Client: What chemical problem does this site pose? The target is a DUF2147 domain-containing protein from Xanthobacteraceae, with this sequence: MRGLSPLLAALATLPFLATASLAASPDAAGVWLTDDGEAAVEFKACPEGLCGTIVWLKTPLDEGQPAQDDNNPDASLRSRPLCGLPIVGGLRRNGDRLDGGWIYDPESGRRYQLVIRQHEREALDVTAYMGVEALGQTVAWHRAPAGQERCAPPAKAGR

My starting minibinder, 64 residues long, is: MEIILRVSSSEPSLFAPPYRTATLSAAEFEAVKRFLAARGLEVDDDGDYEFEVYGFRYRLRVRP

Folding the sequences together gives this model.
Amino acid sequence: MRGLSPLLAALATLPFLATASLAASPDAAGVWLTDDGEAAVEFKACPEGLCGTIVWLKTPLDEGQPAQDDNNPDASLRSRPLCGLPIVGGLRRNGDRLDGGWIYDPESGRRYQLVIRQHEREALDVTAYMGVEALGQTVAWHRAPAGQERCAPPAKAGR
Amino acid sequence: MEIILRVSSSEPSLFAPPYRTATLSAAEFEAVKRFLAARGLEVDDDGDYEFEVYGFRYRLRVRP
């Protein structure tokens, strides 16, 4: 008969590895297809934050002519080509979203306030609103494929 | 409280699915009430409302 006692239970203190989910800021830089697939928009850094331009159109010609900003309420702007048109400006980081910016919709000729959220790496939730975000409309823009076509550069001036 | 918003576009738009329905939180509803009051539309905690803002048509249903 040999009773020998007792072992200290070694409490293994596991180090708490805080794998902080790195709360990456929205990664909106790059080229995105609009929800209807009719355009691609490129987001780039600009002095005011993040700016967006149309870089591709599914239908770049209107009756043989370059598609233009025909629905703009300002008649002096209607001859602007849609290819290369600035349509997003003033977006700034605000925690897990981009806001404070504007978007111009050349289909309606209207300008909205803009919020962008990102829940997936390859998609943006784009909210256009006026006055109150709860009355806004949200569409999904998807990251364009690597071979995404782009608008042709402006024709070199003859001679 | 049940706050249901239906929205459609009155015109072609990048942001115009043909039809959308959303449920508003209480905080969202208070913001909407303030916005509409500034535009002369009073919205209570029970009712059905129709309005248009900047190319979108809305139907708002509020039930206690």

Consultant: A binder has to cover greasy side chains while satisfying the polar groups beside them. The target's strands offer Ile103, Tyr112, Ala128 and Val139 alongside Asp105, Arg110 and Gln137. One target loop carries Pro106, Glu107 and Ser108, and another presents hydrophobic Met130, Val132 and Leu135. All the structures and outcomes here come from computation, and none has been checked by experiment. Each step makes replacements in the binder and is judged against the reference, the best design so far.

Client: What do Ser8Thr, Leu14Phe and Tyr58Arg do together?

Consultant: They are predicted to impair binding severely. In the binder's loop, Leu14 lies against the target's Asp105 and Glu107, with a backbone hydrogen bond to Asp105. Phenylalanine gives these up for the target's Ala39, Ile54, Ile87 and Pro106. Arg58 keeps tyrosine's contacts with target Leu135, and position 8 has no lasting contact either way. The loop's rearrangement may be the cost, but no replacement is isolated.

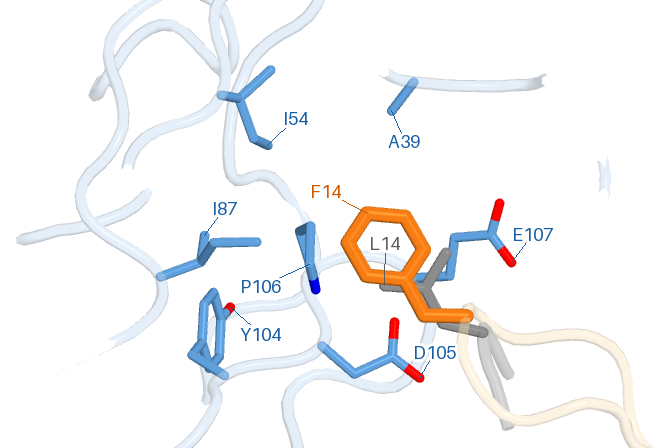
Leu14Phe near the target's Ala39, Ile54, Asp105 and Pro106, with the old side chain gray, the new one orange and target residues blue. Throughout, dashed lines are the polar contacts of just the one model drawn; only those that persist from model to model count as bonds in the text.

Client: What about Val53Leu, in the third strand?

Consultant: This is predicted to boost binding, so it becomes the reference. Valine only grazes target Met130, and leucine has no persistent partner. Elsewhere, binder Pro17 settles against the target's Gln137 and Val139, and binder Phe35 reaches Met130, which suggests an indirect effect on how the binder sits.

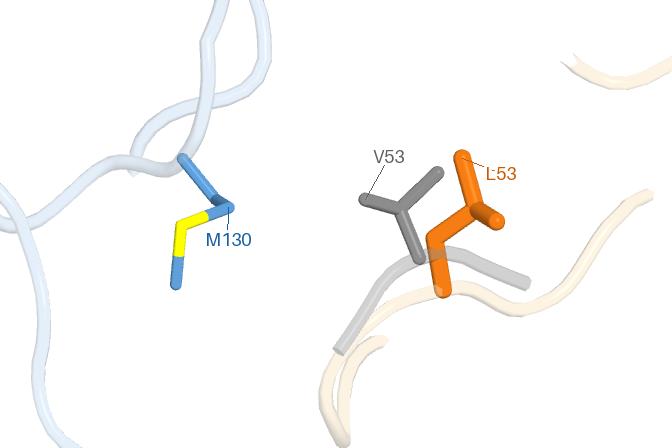
Val53Leu beside the target's Met130.

Client: And Leu5Pro, Val7Pro and Tyr58Leu?

Consultant: The trio is predicted to diminish binding drastically. In the reference, Leu5 and Tyr58 cover target Leu135, while Val7 meets target Gln137. The variant has no reliable placement, so its contacts are unknown. Proline lacks the backbone NH used in strand pairing, so the first strand may be disrupted.

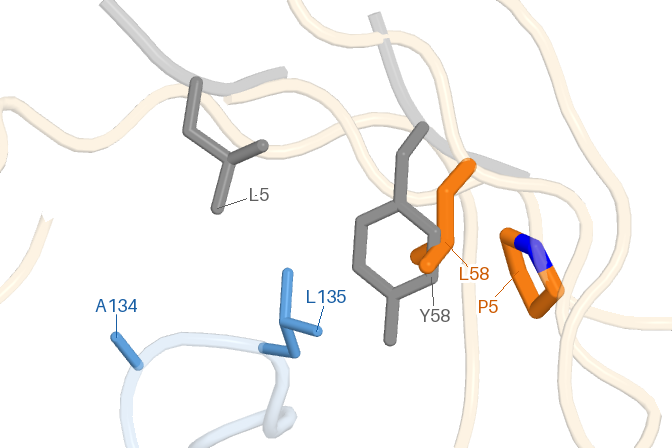
Tyr58Leu and Leu5Pro with the target's Ala134 and Leu135.

Client: How do Leu5Trp, Ser8His and Phe35Met fare?

Consultant: Poorly: they are predicted to impair binding greatly. Trp5 loses leucine's hold on target Leu135, and His8 loses serine's faint touch on target Gln137. On the helix, Phe35 spans the target's Met130, Gly131, Val132 and Leu135, whereas methionine reaches only Val132. Together they seem to uncover much of that hydrophobic loop.

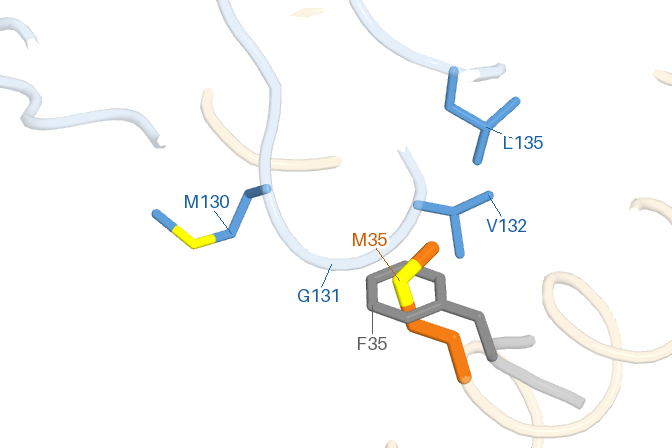
Phe35Met against the target's Met130, Gly131, Val132 and Leu135.

Client: What does Arg20Gln do in the second strand?

Consultant: It is predicted to diminish binding. Arginine hydrogen-bonds to the target's Gln137 and the backbone of Gly136. Glutamine instead leans on the target's Gln137 and Thr138, bonding to the Thr138 backbone. Apparently that is a poorer polar arrangement.

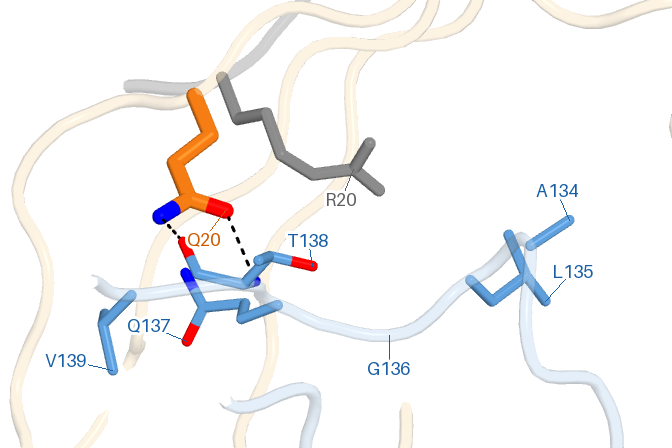
Arg20Gln near the target's Gly136, Gln137 and Thr138.

Client: Suppose we combine Leu5Ile, Pro12Arg and Tyr54Trp?

Consultant: That set is predicted to impair binding. Ile5 only brushes target Leu135, where leucine fits closely, and Arg12 stays as marginal as proline. Trp54 keeps target Met130, but its backbone hydrogen bond moves from the target's Tyr112 to Arg110. Binder Glu11 also stops resting on the target's Ser108 and Arg110. Any of these shifts could contribute.

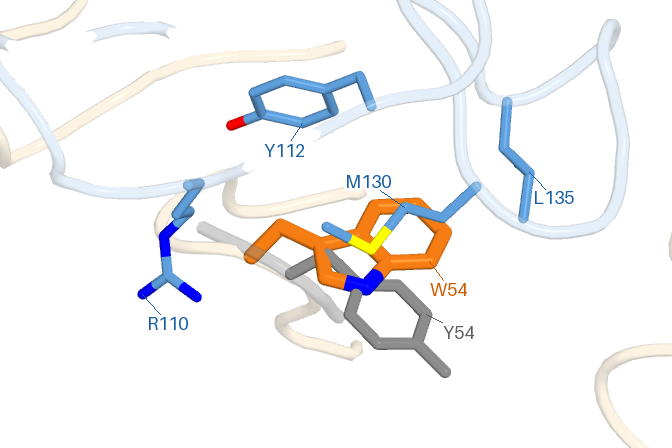
Tyr54Trp among the target's Arg110, Tyr112 and Met130.

Client: And Val7Glu alone?

Consultant: On its own it is predicted to diminish binding sharply. Valine sits against target Gln137, while glutamate finds no stable partner. Binder Glu11 loses its packing, and binder Tyr54 switches its backbone bond to target Arg110. A charge is probably ill suited to a spot where a small hydrophobe nestles against the target.

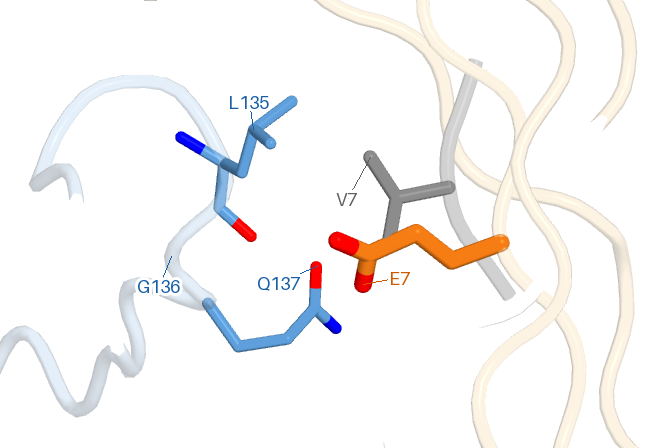
Val7Glu beside the target's Leu135, Gly136 and Gln137.

Client: What happens with Phe56Ile, in the fourth strand?

Consultant: Isoleucine is predicted to impair binding. The phenylalanine ring rests on the target's Tyr112 and Gln137, and the shorter, branched side chain hardly reaches either. Binder Glu11 and Tyr54 shift as in the previous step. Hydrophobicity seems insufficient without the ring's reach.

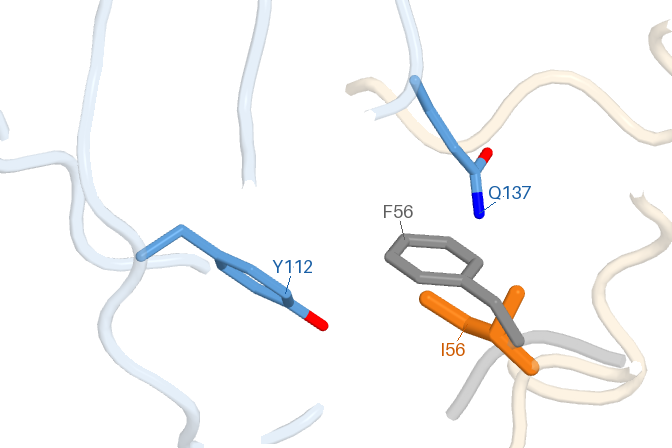
Phe56Ile with the target's Tyr112 and Gln137.

Client: How about Ser13Val, Leu14Ile and Tyr54Met?

Consultant: Together they are predicted to diminish binding. Ser13 hydrogen-bonds to target Asp105 and, through the backbone, to target Glu107; valine merely touches Asp105. Ile14 contacts target Pro106 but drops the backbone bond to Asp105. Met54 keeps tyrosine's partners and adds target Arg110. Leaving the Asp105 carboxylate without those donors is a plausible cost.

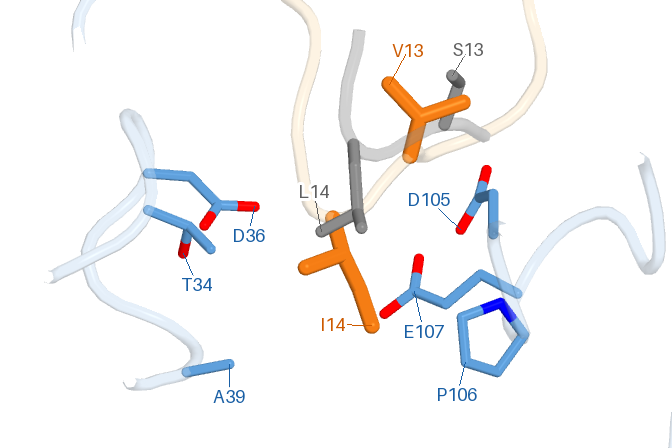
Leu14Ile and Ser13Val around the target's Asp105, Pro106 and Glu107.

Client: What does Glu11Trp bring?

Consultant: The swap is predicted to impair binding. This loop glutamate lies against the target's Ser108 and Arg110 and forms a salt bridge with the arginine. Tryptophan just skims target Glu107, so its bulk apparently cannot repay the lost charge pair.

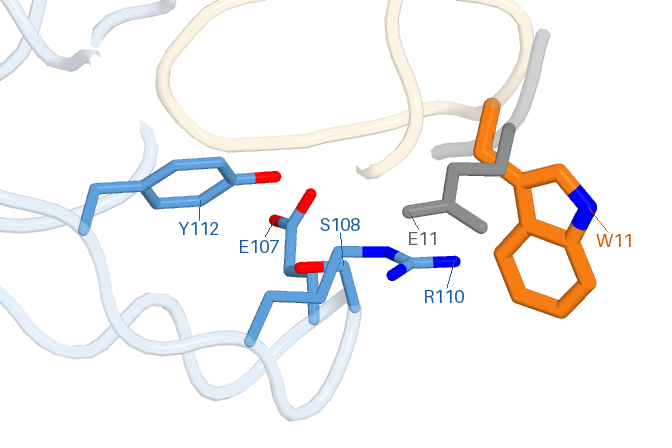
Glu11Trp near the target's Glu107, Ser108 and Arg110.

Client: And Leu14Phe, Phe15Asn and Tyr58Arg?

Consultant: These are predicted to diminish binding severely, and no trustworthy pose emerges. Phe15 normally lies among the target's Ile103, Asp105, Tyr112, Ala128 and Val139, a largely nonpolar patch that asparagine should fill poorly. However, the other replacements also belong to the unfavorable first step, so Phe15Asn cannot be singled out.

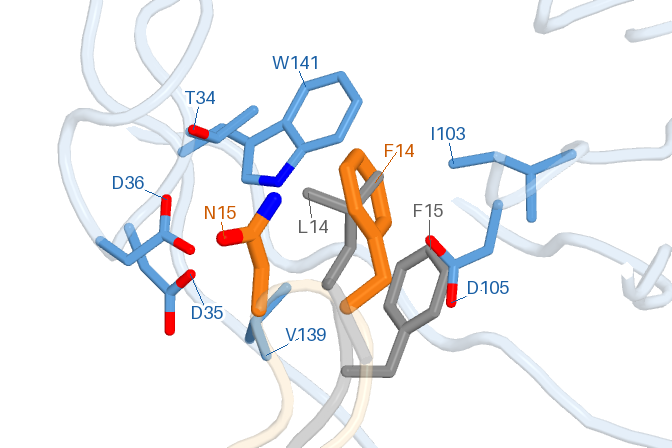
Phe15Asn and Leu14Phe with the target's Ile103, Asp105, Val139 and Trp141.

Client: What about Phe56Met?

Consultant: Methionine is predicted to impair binding. It keeps target Gln137 but loses target Tyr112, and binder Pro17 and Phe35 each shed a contact. As with isoleucine, the likely problem is losing the ring's fit against Tyr112.

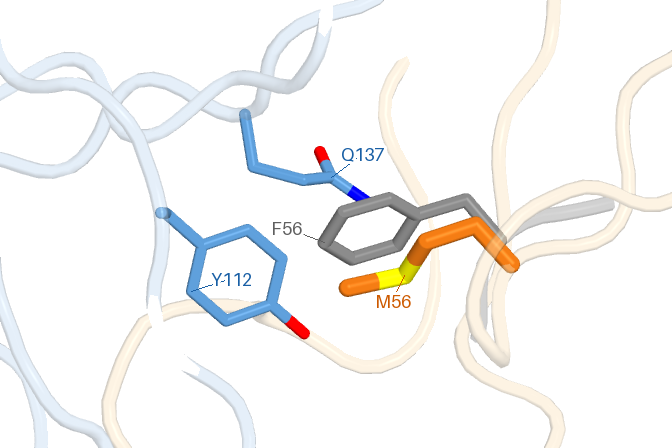
Phe56Met beside the target's Tyr112 and Gln137.

Client: How do Leu5Ala, Leu14Asn and Arg20Asn turn out?

Consultant: They are predicted to diminish binding heavily, with no dependable pose to inspect. The original residues engage the target at Leu135, around Asp105, and at Gly136 and Gln137, respectively. Shortening or polarizing all of them may loosen several regions at once.

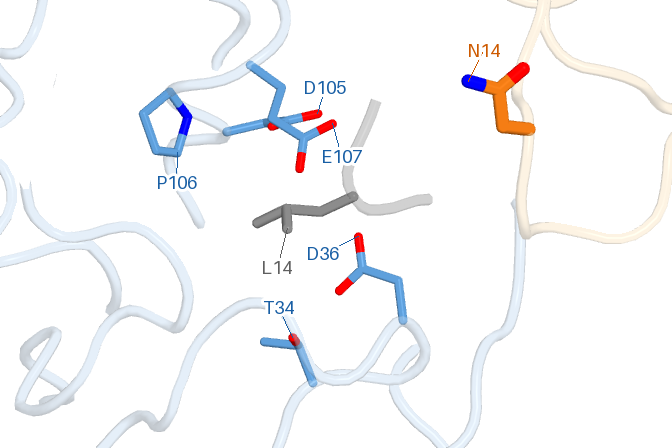
Leu14Asn, laid onto the earlier design's pose, near the target's Asp105, Pro106 and Glu107.

Client: And Phe56Tyr?

Consultant: The added hydroxyl is predicted to impair binding. Tyrosine retains target Gln137 but loses target Tyr112, as does the backbone of binder Tyr54, and binder Glu11 loses its packing. Every alternative at 56 weakens the Tyr112 contact, which suggests a snug fit for phenylalanine.

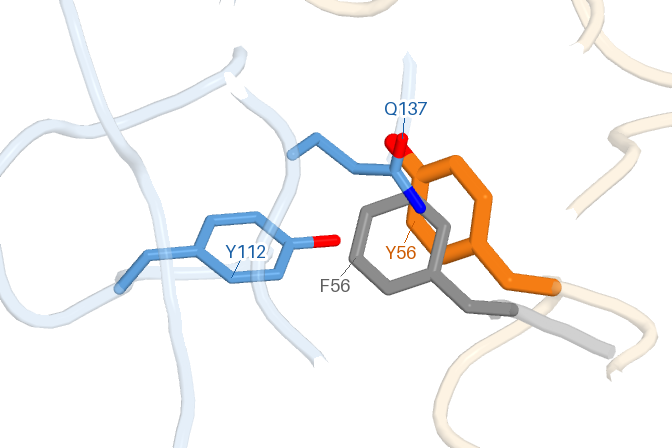
Phe56Tyr with the target's Tyr112 and Gln137.

Client: What comes of Ser13Arg, Leu14Tyr and Phe35Leu?

Consultant: The combination is predicted to diminish binding greatly. Arg13 trades serine's bonds for one to target Tyr112, and puts its positive charge near target Arg110. Tyr14 lies along target residues 105 to 107 without the backbone bond to Asp105. Leu35 retains only target Val132. Repulsion, lost bonds and reduced coverage may all contribute.

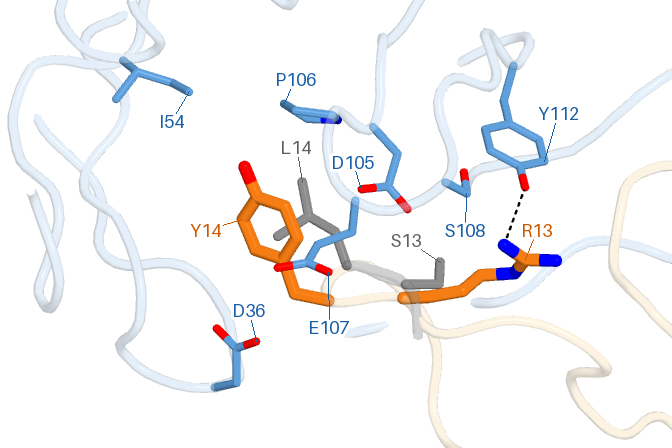
Leu14Tyr and Ser13Arg near the target's Asp105, Pro106, Glu107 and Tyr112.

Client: What does Pro12Lys do?

Consultant: It is predicted to improve binding, and joins Leu53 in the reference. Proline scarcely meets the target's Glu107 and Ser108, whereas lysine lies against Glu107, and binder Phe15 gains target Gln137. Opposite charges may help, though no salt bridge appears. Arginine makes no such contact in its earlier combination, so charge alone may not suffice.

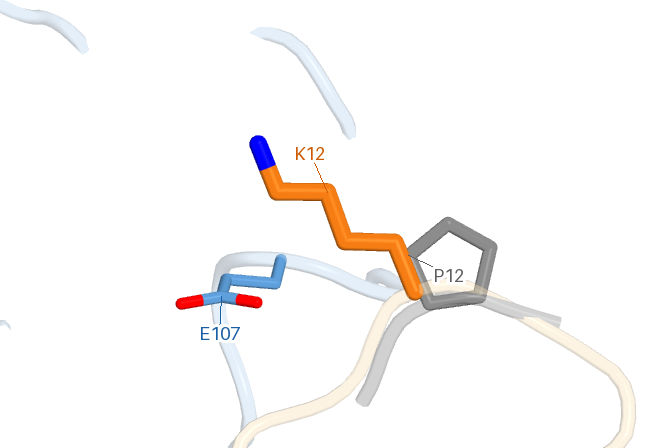
Pro12Lys beside the target's Glu107.

Client: And Tyr54Phe?

Consultant: Removing the hydroxyl is predicted to diminish binding. Both residues make a backbone hydrogen bond to target Tyr112 and rest on target Met130, so the contacts leave this outcome unexplained.

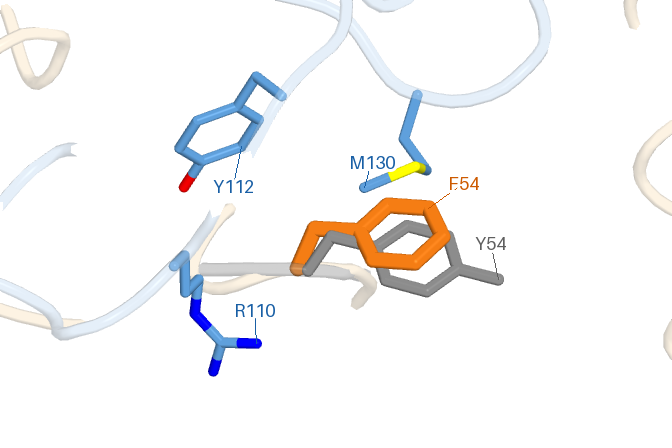
Tyr54Phe among the target's Arg110, Tyr112 and Met130.

Client: How about Phe35Leu, Phe51Val and Tyr54Arg?

Consultant: That group is predicted to impair binding drastically, and yields no credible pose. In the reference, Phe35 and Tyr54 cover parts of the target loop around Met130, and Phe51 lightly touches target Leu135. Losing these rings could weaken both the interface and the binder's own core.

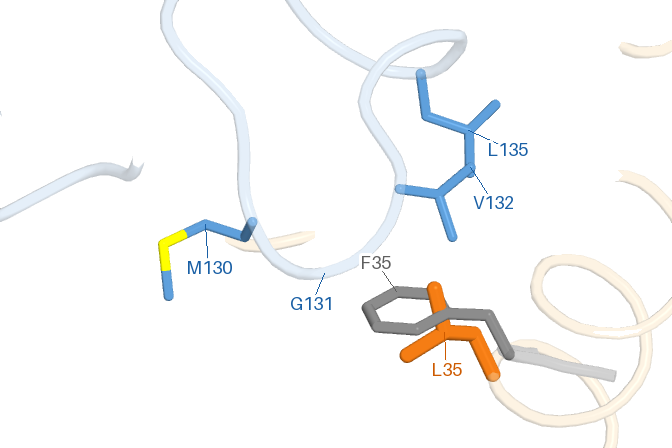
Phe35Leu against the target's Met130, Gly131, Val132 and Leu135.

Client: What about Val7Ile, Ala16Leu and Arg20Ser?

Consultant: Together they are predicted to boost binding, and all enter the reference. Val7 by now only grazes the target, while isoleucine sits against its Gln137. Ala16 has no regular partner, but leucine reaches the target's Tyr112 and Ala128. Ser20 bonds to Gln137 in place of arginine's bond to the target's Gly136 backbone. Binder Phe15 moves from Ala128 toward target Tyr104, and binder Leu14 gains the target's Ala39 and Pro106. Fuller hydrophobic packing is a reasonable explanation, though the credit cannot be divided.

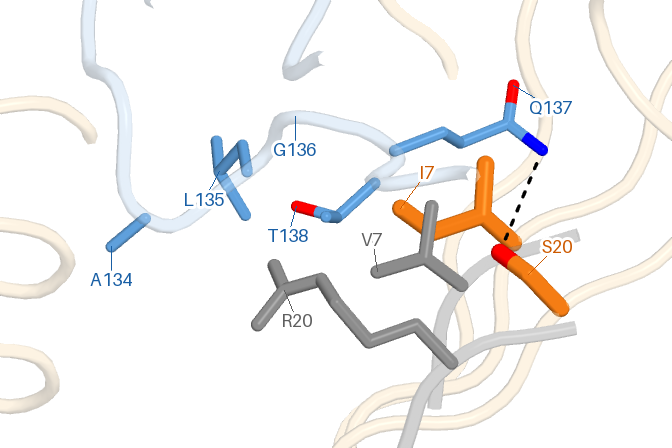
Arg20Ser and Val7Ile near the target's Leu135, Gly136 and Gln137.

Client: Which design is best overall?

Consultant: The one carrying Val7Ile, Pro12Lys, Ala16Leu, Arg20Ser and Val53Leu. It is predicted to improve binding greatly over the start, and its interface is modelled with confidence. Its sequence is: MEIILRISSSEKSLFLPPYSTATLSAAEFEAVKRFLAARGLEVDDDGDYEFELYGFRYRLRVRP

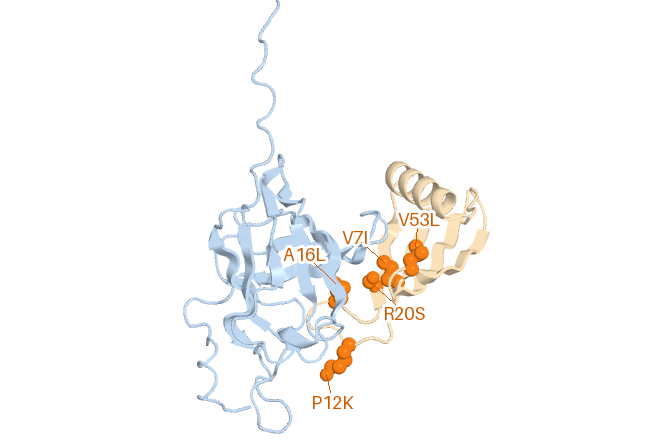
The whole final complex, with the target pale blue, the binder pale orange and side chains that differ from the start as orange spheres.

Client: So what does this target want from a binder?

Consultant: The predictions favor hydrophobic coverage bordered by well-placed polar groups. Binder Leu5, Val32, Phe35, Phe51 and Tyr58 surround target Leu135, while binder Leu14, Phe15 and Leu16 cover the target's strands near Ala39, Ile103 and Ala128. Much of that evidence comes from combined replacements. Single replacements support phenylalanine at 56 against target Tyr112, tyrosine over phenylalanine at 54, leucine at 53, and an uncharged hydrophobe at 7.

On the polar side, they favor binder Glu11 paired with target Arg110, Lys12 beside target Glu107, Ser13 and the Leu14 backbone bonding to target Asp105, and a hydrogen bond from position 20 to target Gln137. They disfavor glutamate at 7, tryptophan at 11, glutamine at 20, and even close substitutes for Phe56. More tentatively, they argue against prolines in the first strand, a positive charge next to target Arg110, aromatics at 14, and stripping the rings that cover the target's hydrophobic surface.